Client: The target is a bacterial DinB family protein: MNLYTPKQLADSMRVVRKNTILIAEDIPEAQYDYRPAPDSRSVRETLLHMASMTLFDLHIHEEQKLTSMEGFDLRGFFAGLRTNEKGSLPKAEIVAVLRDEGERWCDWVETLPEARAVEIVARGGAGSGGKNRFEMLINSKEHEMHHRAQLMVIERLLGIVPHPTRNRQRPKESAQGSTT

The starting minibinder is: RVEKIIDQALANAMPDPDEIDKIVEKLSKVAKVAKAGASAEEVKKLVKKAIDEMSDEISEFTDSDDIDFIVEELMK

A model of the two together, with the target as the first chain:
């Protein structure tokens, strides 16, 4: 009996990524280099960072099928991504990557056999322990929700009412609640 | 080396290159203390402090098993 399945995780992540994309679409491209503080990521950097996490998962678990992190070059992995957060991808490409790679992640996770989900990805050699693939995938959803919340605060700093708030406040049959 | 330990224990926290540089610097200092004969308990305290000084994201996605792995590797 399973308490939480790869299909349920994929369904949940579809909702999470859909909301991420709505936020990315709501922020005008002119604001993508905005930073809420000097030592914070910009909007662009935050969105690229979130896209990179789903690419990391696909790389580790689907493409490379790693059973150990021994020998993994984290810095080299990030340097090679088109979603490198120091890059300058335009808004349209960022949204496309979030959509396409999010769908790829969710479709793959949905079909992930339980036996594969519980496999340990060791930190190193024997006795080093590790996380199972499912735990690593859950962490990625948690990571995205963490940054998505930051983006919604950033939206308010930019004078944008986040979509969940707008949905609760949307007047029926009135597209002109404000004449500004 | 310390960067290899980061790749093994902290990749899931997704540190960026600047964060990796900072963690390498902090853990290299702890490695010297470990080689000078500090106990595993003192090394663990220093590792926890080093991780807690990073962003909330890094500390939130670094669990106690990750910390224990880092301590074990530094004590080698």
């Amino acid at each position: 009996m399973n308490l939480y399945t790869p299909k349920q995780l994929a369904d949940s992540m579809r909702v999470v990524r859909k909301n991420t994309i709505l936020i990315a679409e709501d922020i005008p491209e002119a604001q993508y280099d905005y930073r809420p503080a000097p030592d914070s990521r910009s909007v662009r950097e935050t969105l690229l960072h979130m896209a990179s996490m789903t690419l990391f998962d696909l790389h580790i678990h689907e493409e490379q099928k790693l059973t150990s992190m021994e020998g993994f070059d984290l810095r080299g992995f990030f340097a090679g991504l088109r979603t490198n957060e120091k890059g300058s991808l335009p808004k349209a490409e960022i949204v496309a990557v979030l959509r396409d790679e999010g769908e790829r992640w969710c479709d793959w996770v949905e079909t992930l056999p339980e036996a594969r989900a519980v496999e340990i990805v060791a930190r190193g050699g024997a006795g080093s322990g590790g996380k199972n693939r499912f735990e690593m995938l859950i962490n990625s959803k948690e990571h995205e929700m963490h940054h998505r919340a930051q983006l919604m605060v950033i939206e308010r700093l930019l004078g944008i009412v986040p979509h969940p708030t707008r949905n609760r406040q949307r007047p029926k049959e009135s597209a002109q609640g404000s004449t500004t | 080396r310390v960067e290899k330990i980061i790749d093994q224990a902290l990749a899931n926290a997704m540190p960026d290159p600047d964060e990796i540089d900072k963690i390498v610097e902090k853990l290299s200092k702890v490695a010297k203390v470990a080689k000078a004969g500090a106990s595993a308990e003192e090394v663990k305290k220093l590792v926890k402090k080093a991780i807690d000084e990073m962003s909330d994201e890094i500390s939130e996605f670094t669990d106690s098993d990750d910390i224990d792995f880092i301590v074990e590797e530094l004590m080698k």

Consultant: All structures and outcomes here come from computed predictions of the interface, not from measurements.

Client: The first mutation is D16->E. Binder D16, in a loop, forms a salt bridge with target R41 and lies near the like-charged E85. Does the mutant retain, exceed or fall short of the starting design's predicted binding?

Consultant: It exceeds it and becomes the incumbent. E16 gives up the salt bridge but hydrogen-bonds to target H49 and rests against H49 and F78. The extra methylene probably lets the acid reach a better partner.

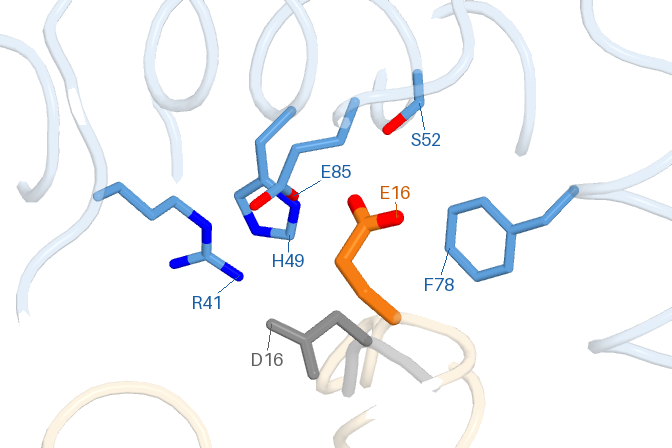
D16->E with target R41, H49, F78 and E85; close-ups show the old side chain in gray, the new in orange and target residues in blue. Here and below, any dashes link polar atoms that lie close in one sampled model; some don't hold up in repeat predictions, and the text doesn't count them.

Client: Binder M14, in the same loop, nestles against target S52, M53, F56 and F78. Is M14->K bad news for binding?

Consultant: Yes, predicted binding is weaker, so the incumbent stays. K14 keeps the contacts with M53, F56 and F78 and hydrogen-bonds to target S140, but binder A11 loses target F56 and L74. A charge in these greasy surroundings may cost more than the hydrogen bond repays.

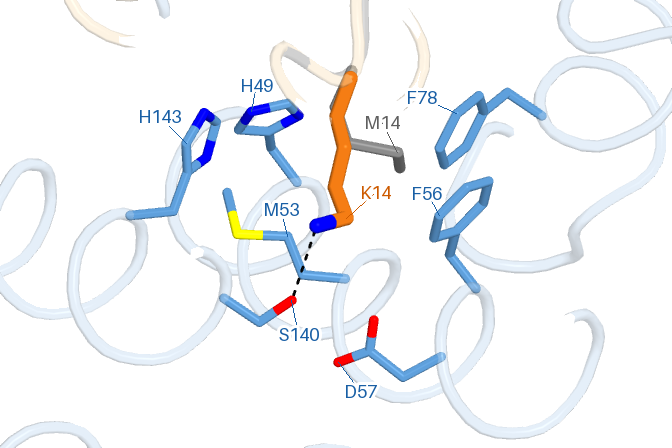
M14->K with target M53, F56, D57, F78 and S140.

Client: Binder Q8 touches target E70 and bonds to the R123 backbone, E16 holds target H49, and D66 pairs with target R123 and K131. Do Q8->R, E16->H and D66->E together improve affinity?

Consultant: No, predicted affinity drops sharply. R8 and E66 keep their predecessors' contacts, while H16 leaves H49 for target E85 and K86. Losing H49 is a plausible cause, but the three mutations cannot be separated.

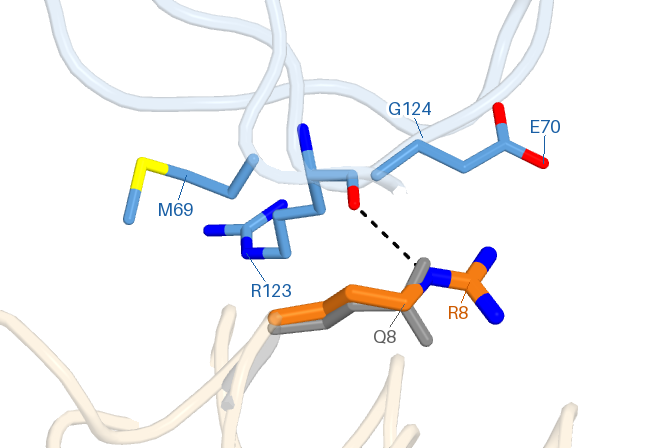
Q8->R with target M69, E70, R123 and G124.

Client: Binder A11 touches target F56 and L74, and N12 touches target M136. Binder E57 pairs with target R41 and hydrogen-bonds to H49 and H147. Would a mutant with A11->F, N12->L and E57->S lose grip?

Consultant: No, its predicted grip stays about the same, and the incumbent stands. F11 lies against target M69, K131 and M136, L12 meets K131, M136 and N139, and S57 only grazes the target's histidines. New hydrophobic contact may offset the lost polar bonds.

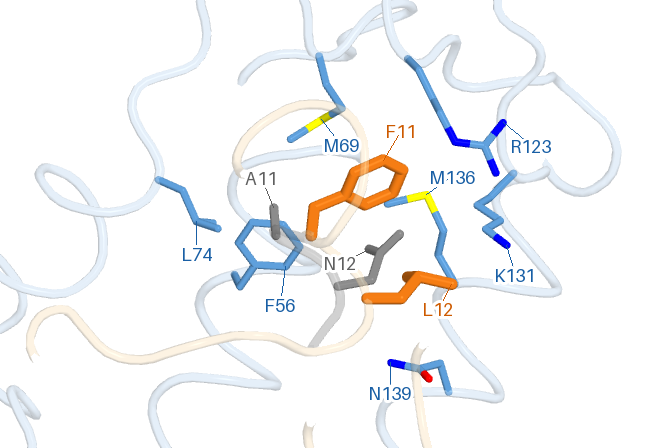
A11->F and N12->L with target M69, K131, M136 and N139.

Client: Binder D7 touches target F72 and D73 and bonds to the L74 backbone, E16 contacts target H49 and F78, and F61 lies on target E142, H143 and H146. How do D7->E, E16->M and F61->Y together compare with the incumbent?

Consultant: The mutant falls short in predicted binding. E7 moves its backbone partner to target R75, and Y61 hydrogen-bonds to E142. M16 still touches H49 but has lost the hydrogen bond, which may matter, although no single mutation can be blamed.

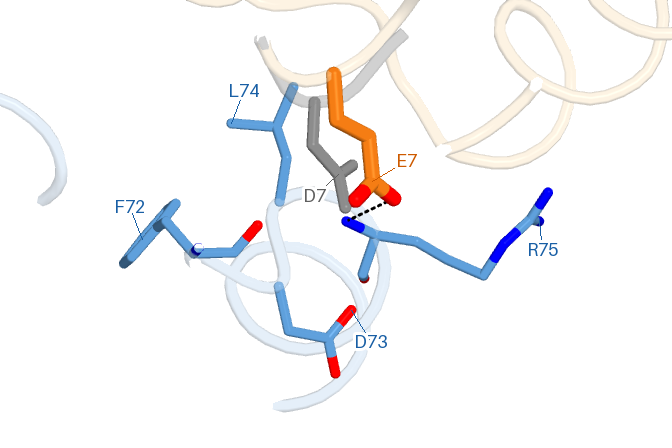
D7->E with target F72, D73, L74 and R75.

Client: Binder A11 touches target F56 and L74, M14 sits against target S52, M53, F56 and F78, and I20, in the second helix, rests on target L74 and R75. Is combining A11->F, M14->K and I20->N bad news?

Consultant: No, it is good news: predicted binding improves, and this is the new incumbent, with E16 retained. F11 spreads across target M69, V121, R123, K131 and M136, while N20 keeps only R75. K14 now forms a salt bridge with target D57, besides hydrogen bonds to S140 and the M53 backbone. Lysine alone was unfavorable, so its neighbors may help it find a countercharge, but the credit belongs to the combination.

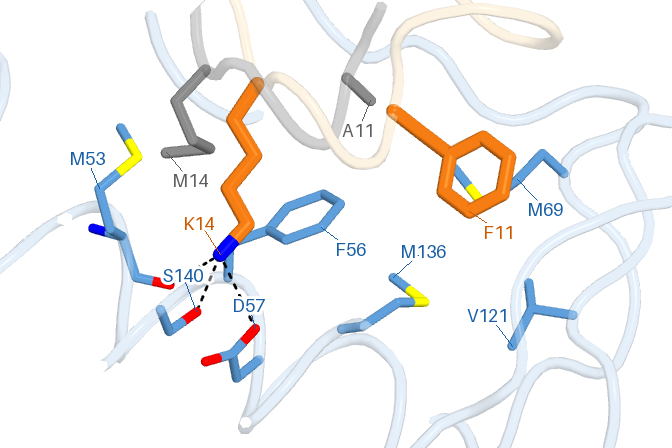
M14->K and A11->F with target M53, D57, M69, V121, M136 and S140.

Client: Binder Q8 bonds to the backbone of target R123, D63 pairs with target K131 near the acidic E135, and F69 lies on target R123 and S128. Do Q8->R, D63->N and F69->M improve affinity?

Consultant: No, modelled affinity falls steeply. R8 loses the hydrogen bond, N63 loses the salt bridge, and M69 of the binder keeps only R123. Adding a positive charge and removing a negative one probably suits this basic patch poorly, though each mutation's share is unknown.

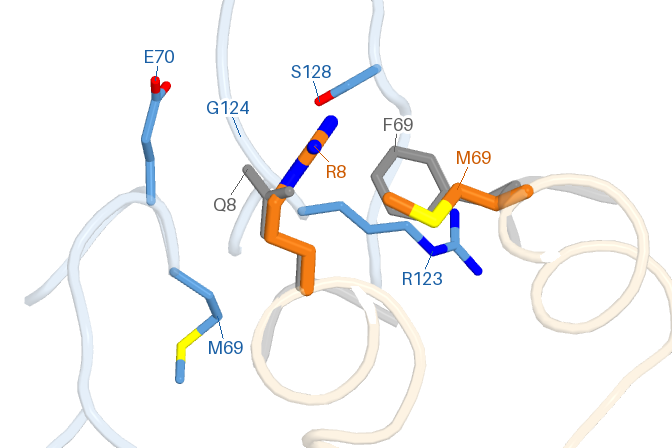
Q8->R and F69->M with target E70, R123, G124 and S128.

Client: Binder K14 pairs with target D57 and hydrogen-bonds to S140 and the M53 backbone. Would K14->R loosen the grip?

Consultant: No, the computed grip is about the same, so lysine stays. R14 keeps those contacts and adds a hydrogen bond to the backbone of target M136. Either long, positive side chain seems able to cross the hydrophobic surface and reach D57.

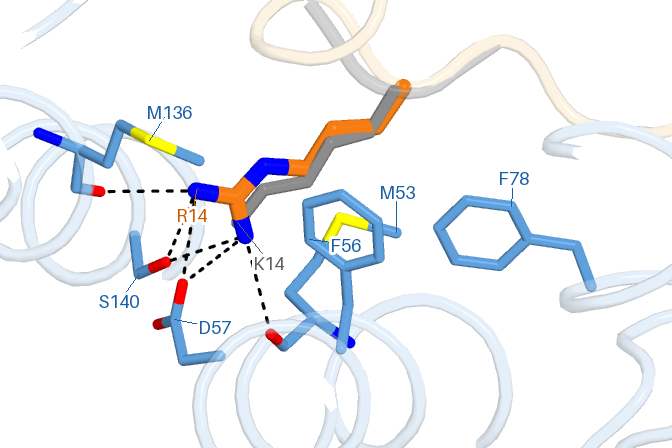
K14->R with target M53, F56, D57, F78, M136 and S140.

Client: Binder F61, in the fourth helix, covers target N139, E142 and H143. Does the F61->G mutant retain, exceed or fall short of the incumbent's binding?

Consultant: It falls far short in the prediction. G61 makes no lasting contact with the target. Removing the ring likely uncovers that stretch of target helix, and glycine may also destabilize the binder's own helix.

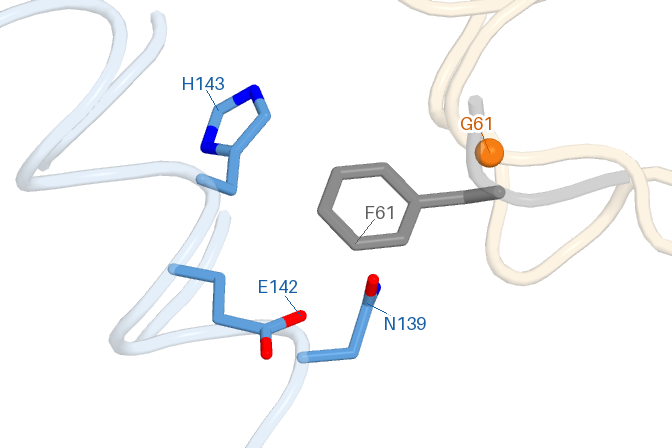
F61->G with target N139, E142 and H143.

Client: Binder A9 only brushes target R123, E57 engages target R41, H49, H143 and H147, and F61 covers target N139, E142 and H143. Are A9->Y, E57->S and F61->N together bad news?

Consultant: Yes, the predicted outcome is far worse, and the binder's placement is too uncertain to describe new contacts. Stripping neighboring anchors from the fourth helix could explain it, but Y9 may contribute too.

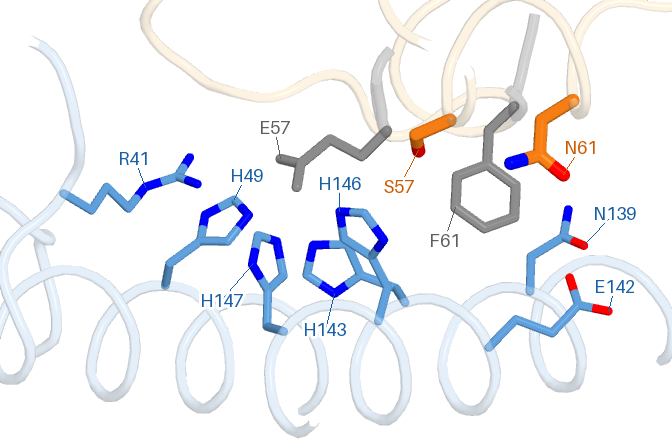
E57->S and F61->N with target R41, H49, E142, H143 and H147.

Client: Binder D21, in the second helix, forms a salt bridge with target R75. Does D21->W improve affinity?

Consultant: No, expected affinity drops a long way. W21 still leans on R75, but the charge pairing is gone, as is the bond from binder K14 to the target M53 backbone. R75 apparently prefers an acid here to a bulky ring.

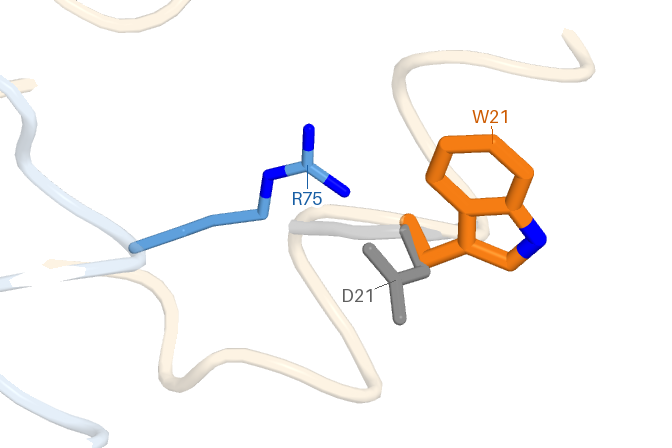
D21->W with target R75.

Client: Binder K14 lies along target M53, F56 and F78 on its way to D57 and S140. Would a K14->P mutant lose grip?

Consultant: Yes, its predicted grip loosens greatly. P14 touches target M53, L74 and F78 but makes none of lysine's polar bonds, and binder F11 loses target V121 and R123. Proline lacks the reach and charge, and may also reshape the loop.

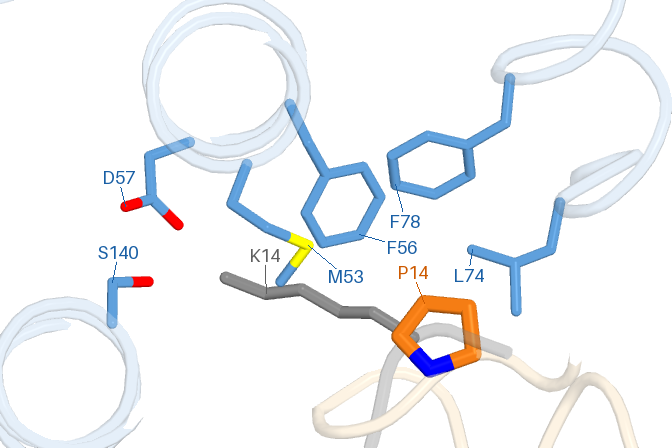
K14->P with target M53, F56, D57, L74, F78 and S140.

Client: Binder E16 hydrogen-bonds to target H49 and touches M53 and the like-charged E85. Where does E16->K stand against the incumbent?

Consultant: Far below it in predicted binding. Rather than pairing with E85, K16 abandons H49 and ends up against target R41, another positive residue. The lost hydrogen bond and the charge repulsion probably both hurt.

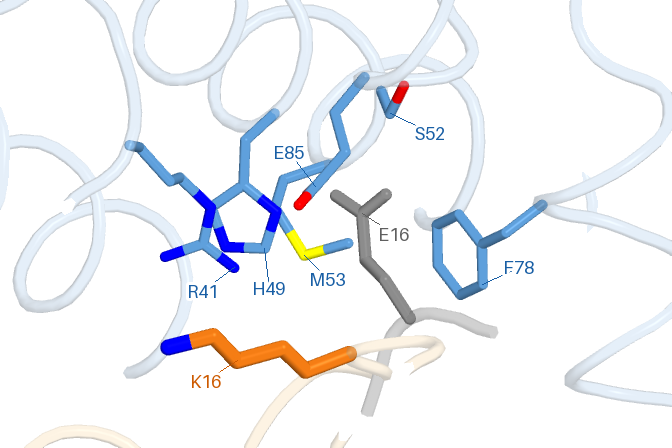
E16->K with target R41, H49, M53 and E85.

Client: Binder I6, in the first helix, makes only glancing contact with target L74. Is I6->L bad news?

Consultant: Yes, predicted binding is much weaker. L6 is just as marginal at the interface, and although binder K14 loses its bond to the target M53 backbone, the contacts do not explain so large a drop.

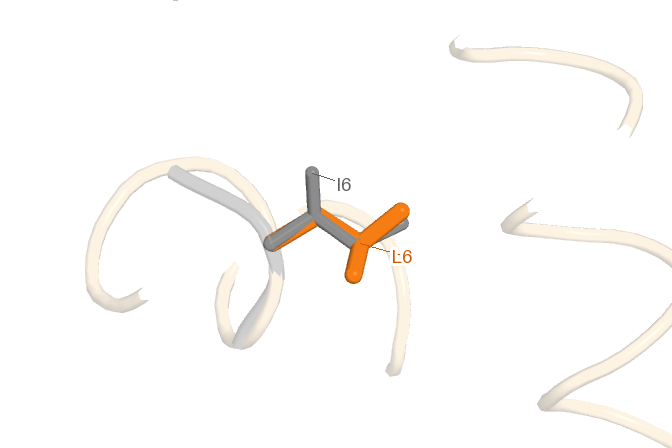
I6->L, with no target residue close enough to be drawn.

Client: Binder K14 combines contact with target M53, F56 and F78 with a salt bridge to D57. Does K14->G improve affinity?

Consultant: No, computed affinity plunges. G14 merely skims target H49 and M53, and binder F11 slips off target V121. With no side chain, both the hydrophobic contact and the charge pair disappear, and the loop is probably floppier.

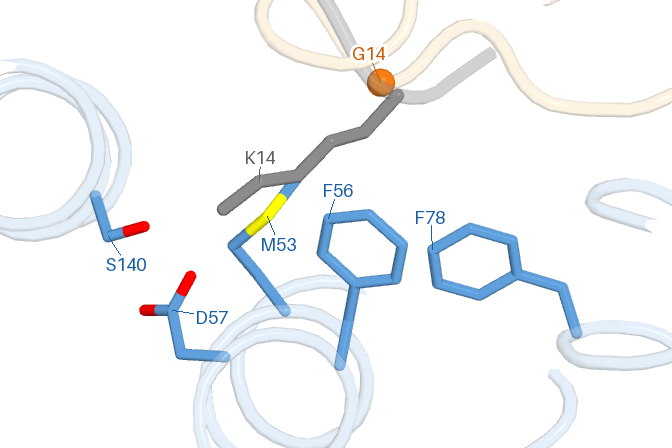
K14->G with target M53, F56, D57, F78 and S140.

Client: Binder K14 has the aromatic target residues F56 and F78 beside it, and D57 and S140 at its tip. Would K14->F cost grip?

Consultant: Yes, the modelled grip is far looser. F14 contacts target M53, F56, F78 and H143 but cannot bond to D57 or S140, and binder F11 loses target V121 and R123. In this design, hydrophobic bulk seems no substitute for a charged tip.

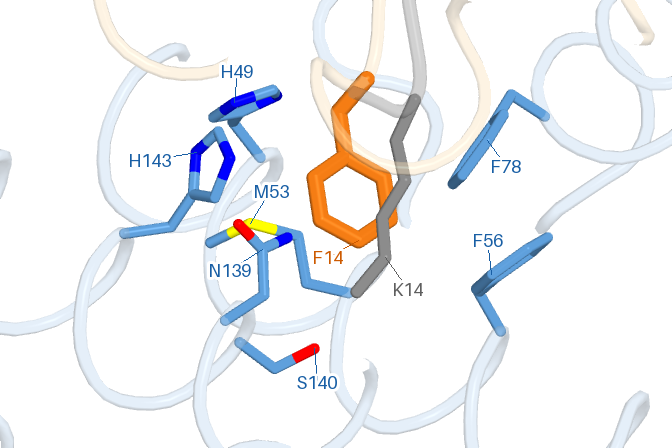
K14->F with target M53, F56, F78, S140 and H143.

Client: Which design is best overall?

Consultant: The incumbent carrying A11->F, M14->K, D16->E and I20->N, whose predicted binding is far better than the start's and whose interface is confidently modelled: RVEKIIDQALFNAKPEPDENDKIVEKLSKVAKVAKAGASAEEVKKLVKKAIDEMSDEISEFTDSDDIDFIVEELMK

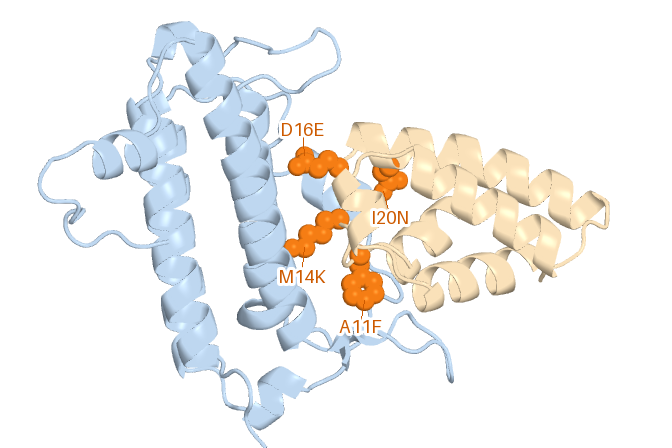
The final complex, with the target pale blue, the binder pale orange and the side chains that differ from the start as orange spheres.

Client: What does this target want from a binder?

Consultant: The predictions favor a binder loop with a long positive side chain at 14, lysine or arginine, that crosses target M53, F56 and F78 to reach D57. That preference is seen alongside binder F11, which covers target M69, V121 and M136, and N20. They also favor glutamate at binder 16 for target H49, an acid at 21 for target R75, and a ring at 61 against target N139, E142 and H143.

Binder E57 engages target R41 and the histidines, while Q8, D63, D66 and F69 hold the target's R123 and K131 patch, though these were only changed in combinations. The predictions disfavor proline, glycine or phenylalanine at binder 14, lysine at 16, tryptophan at 21 and glycine at 61, and even the conservative swap of isoleucine for leucine at 6.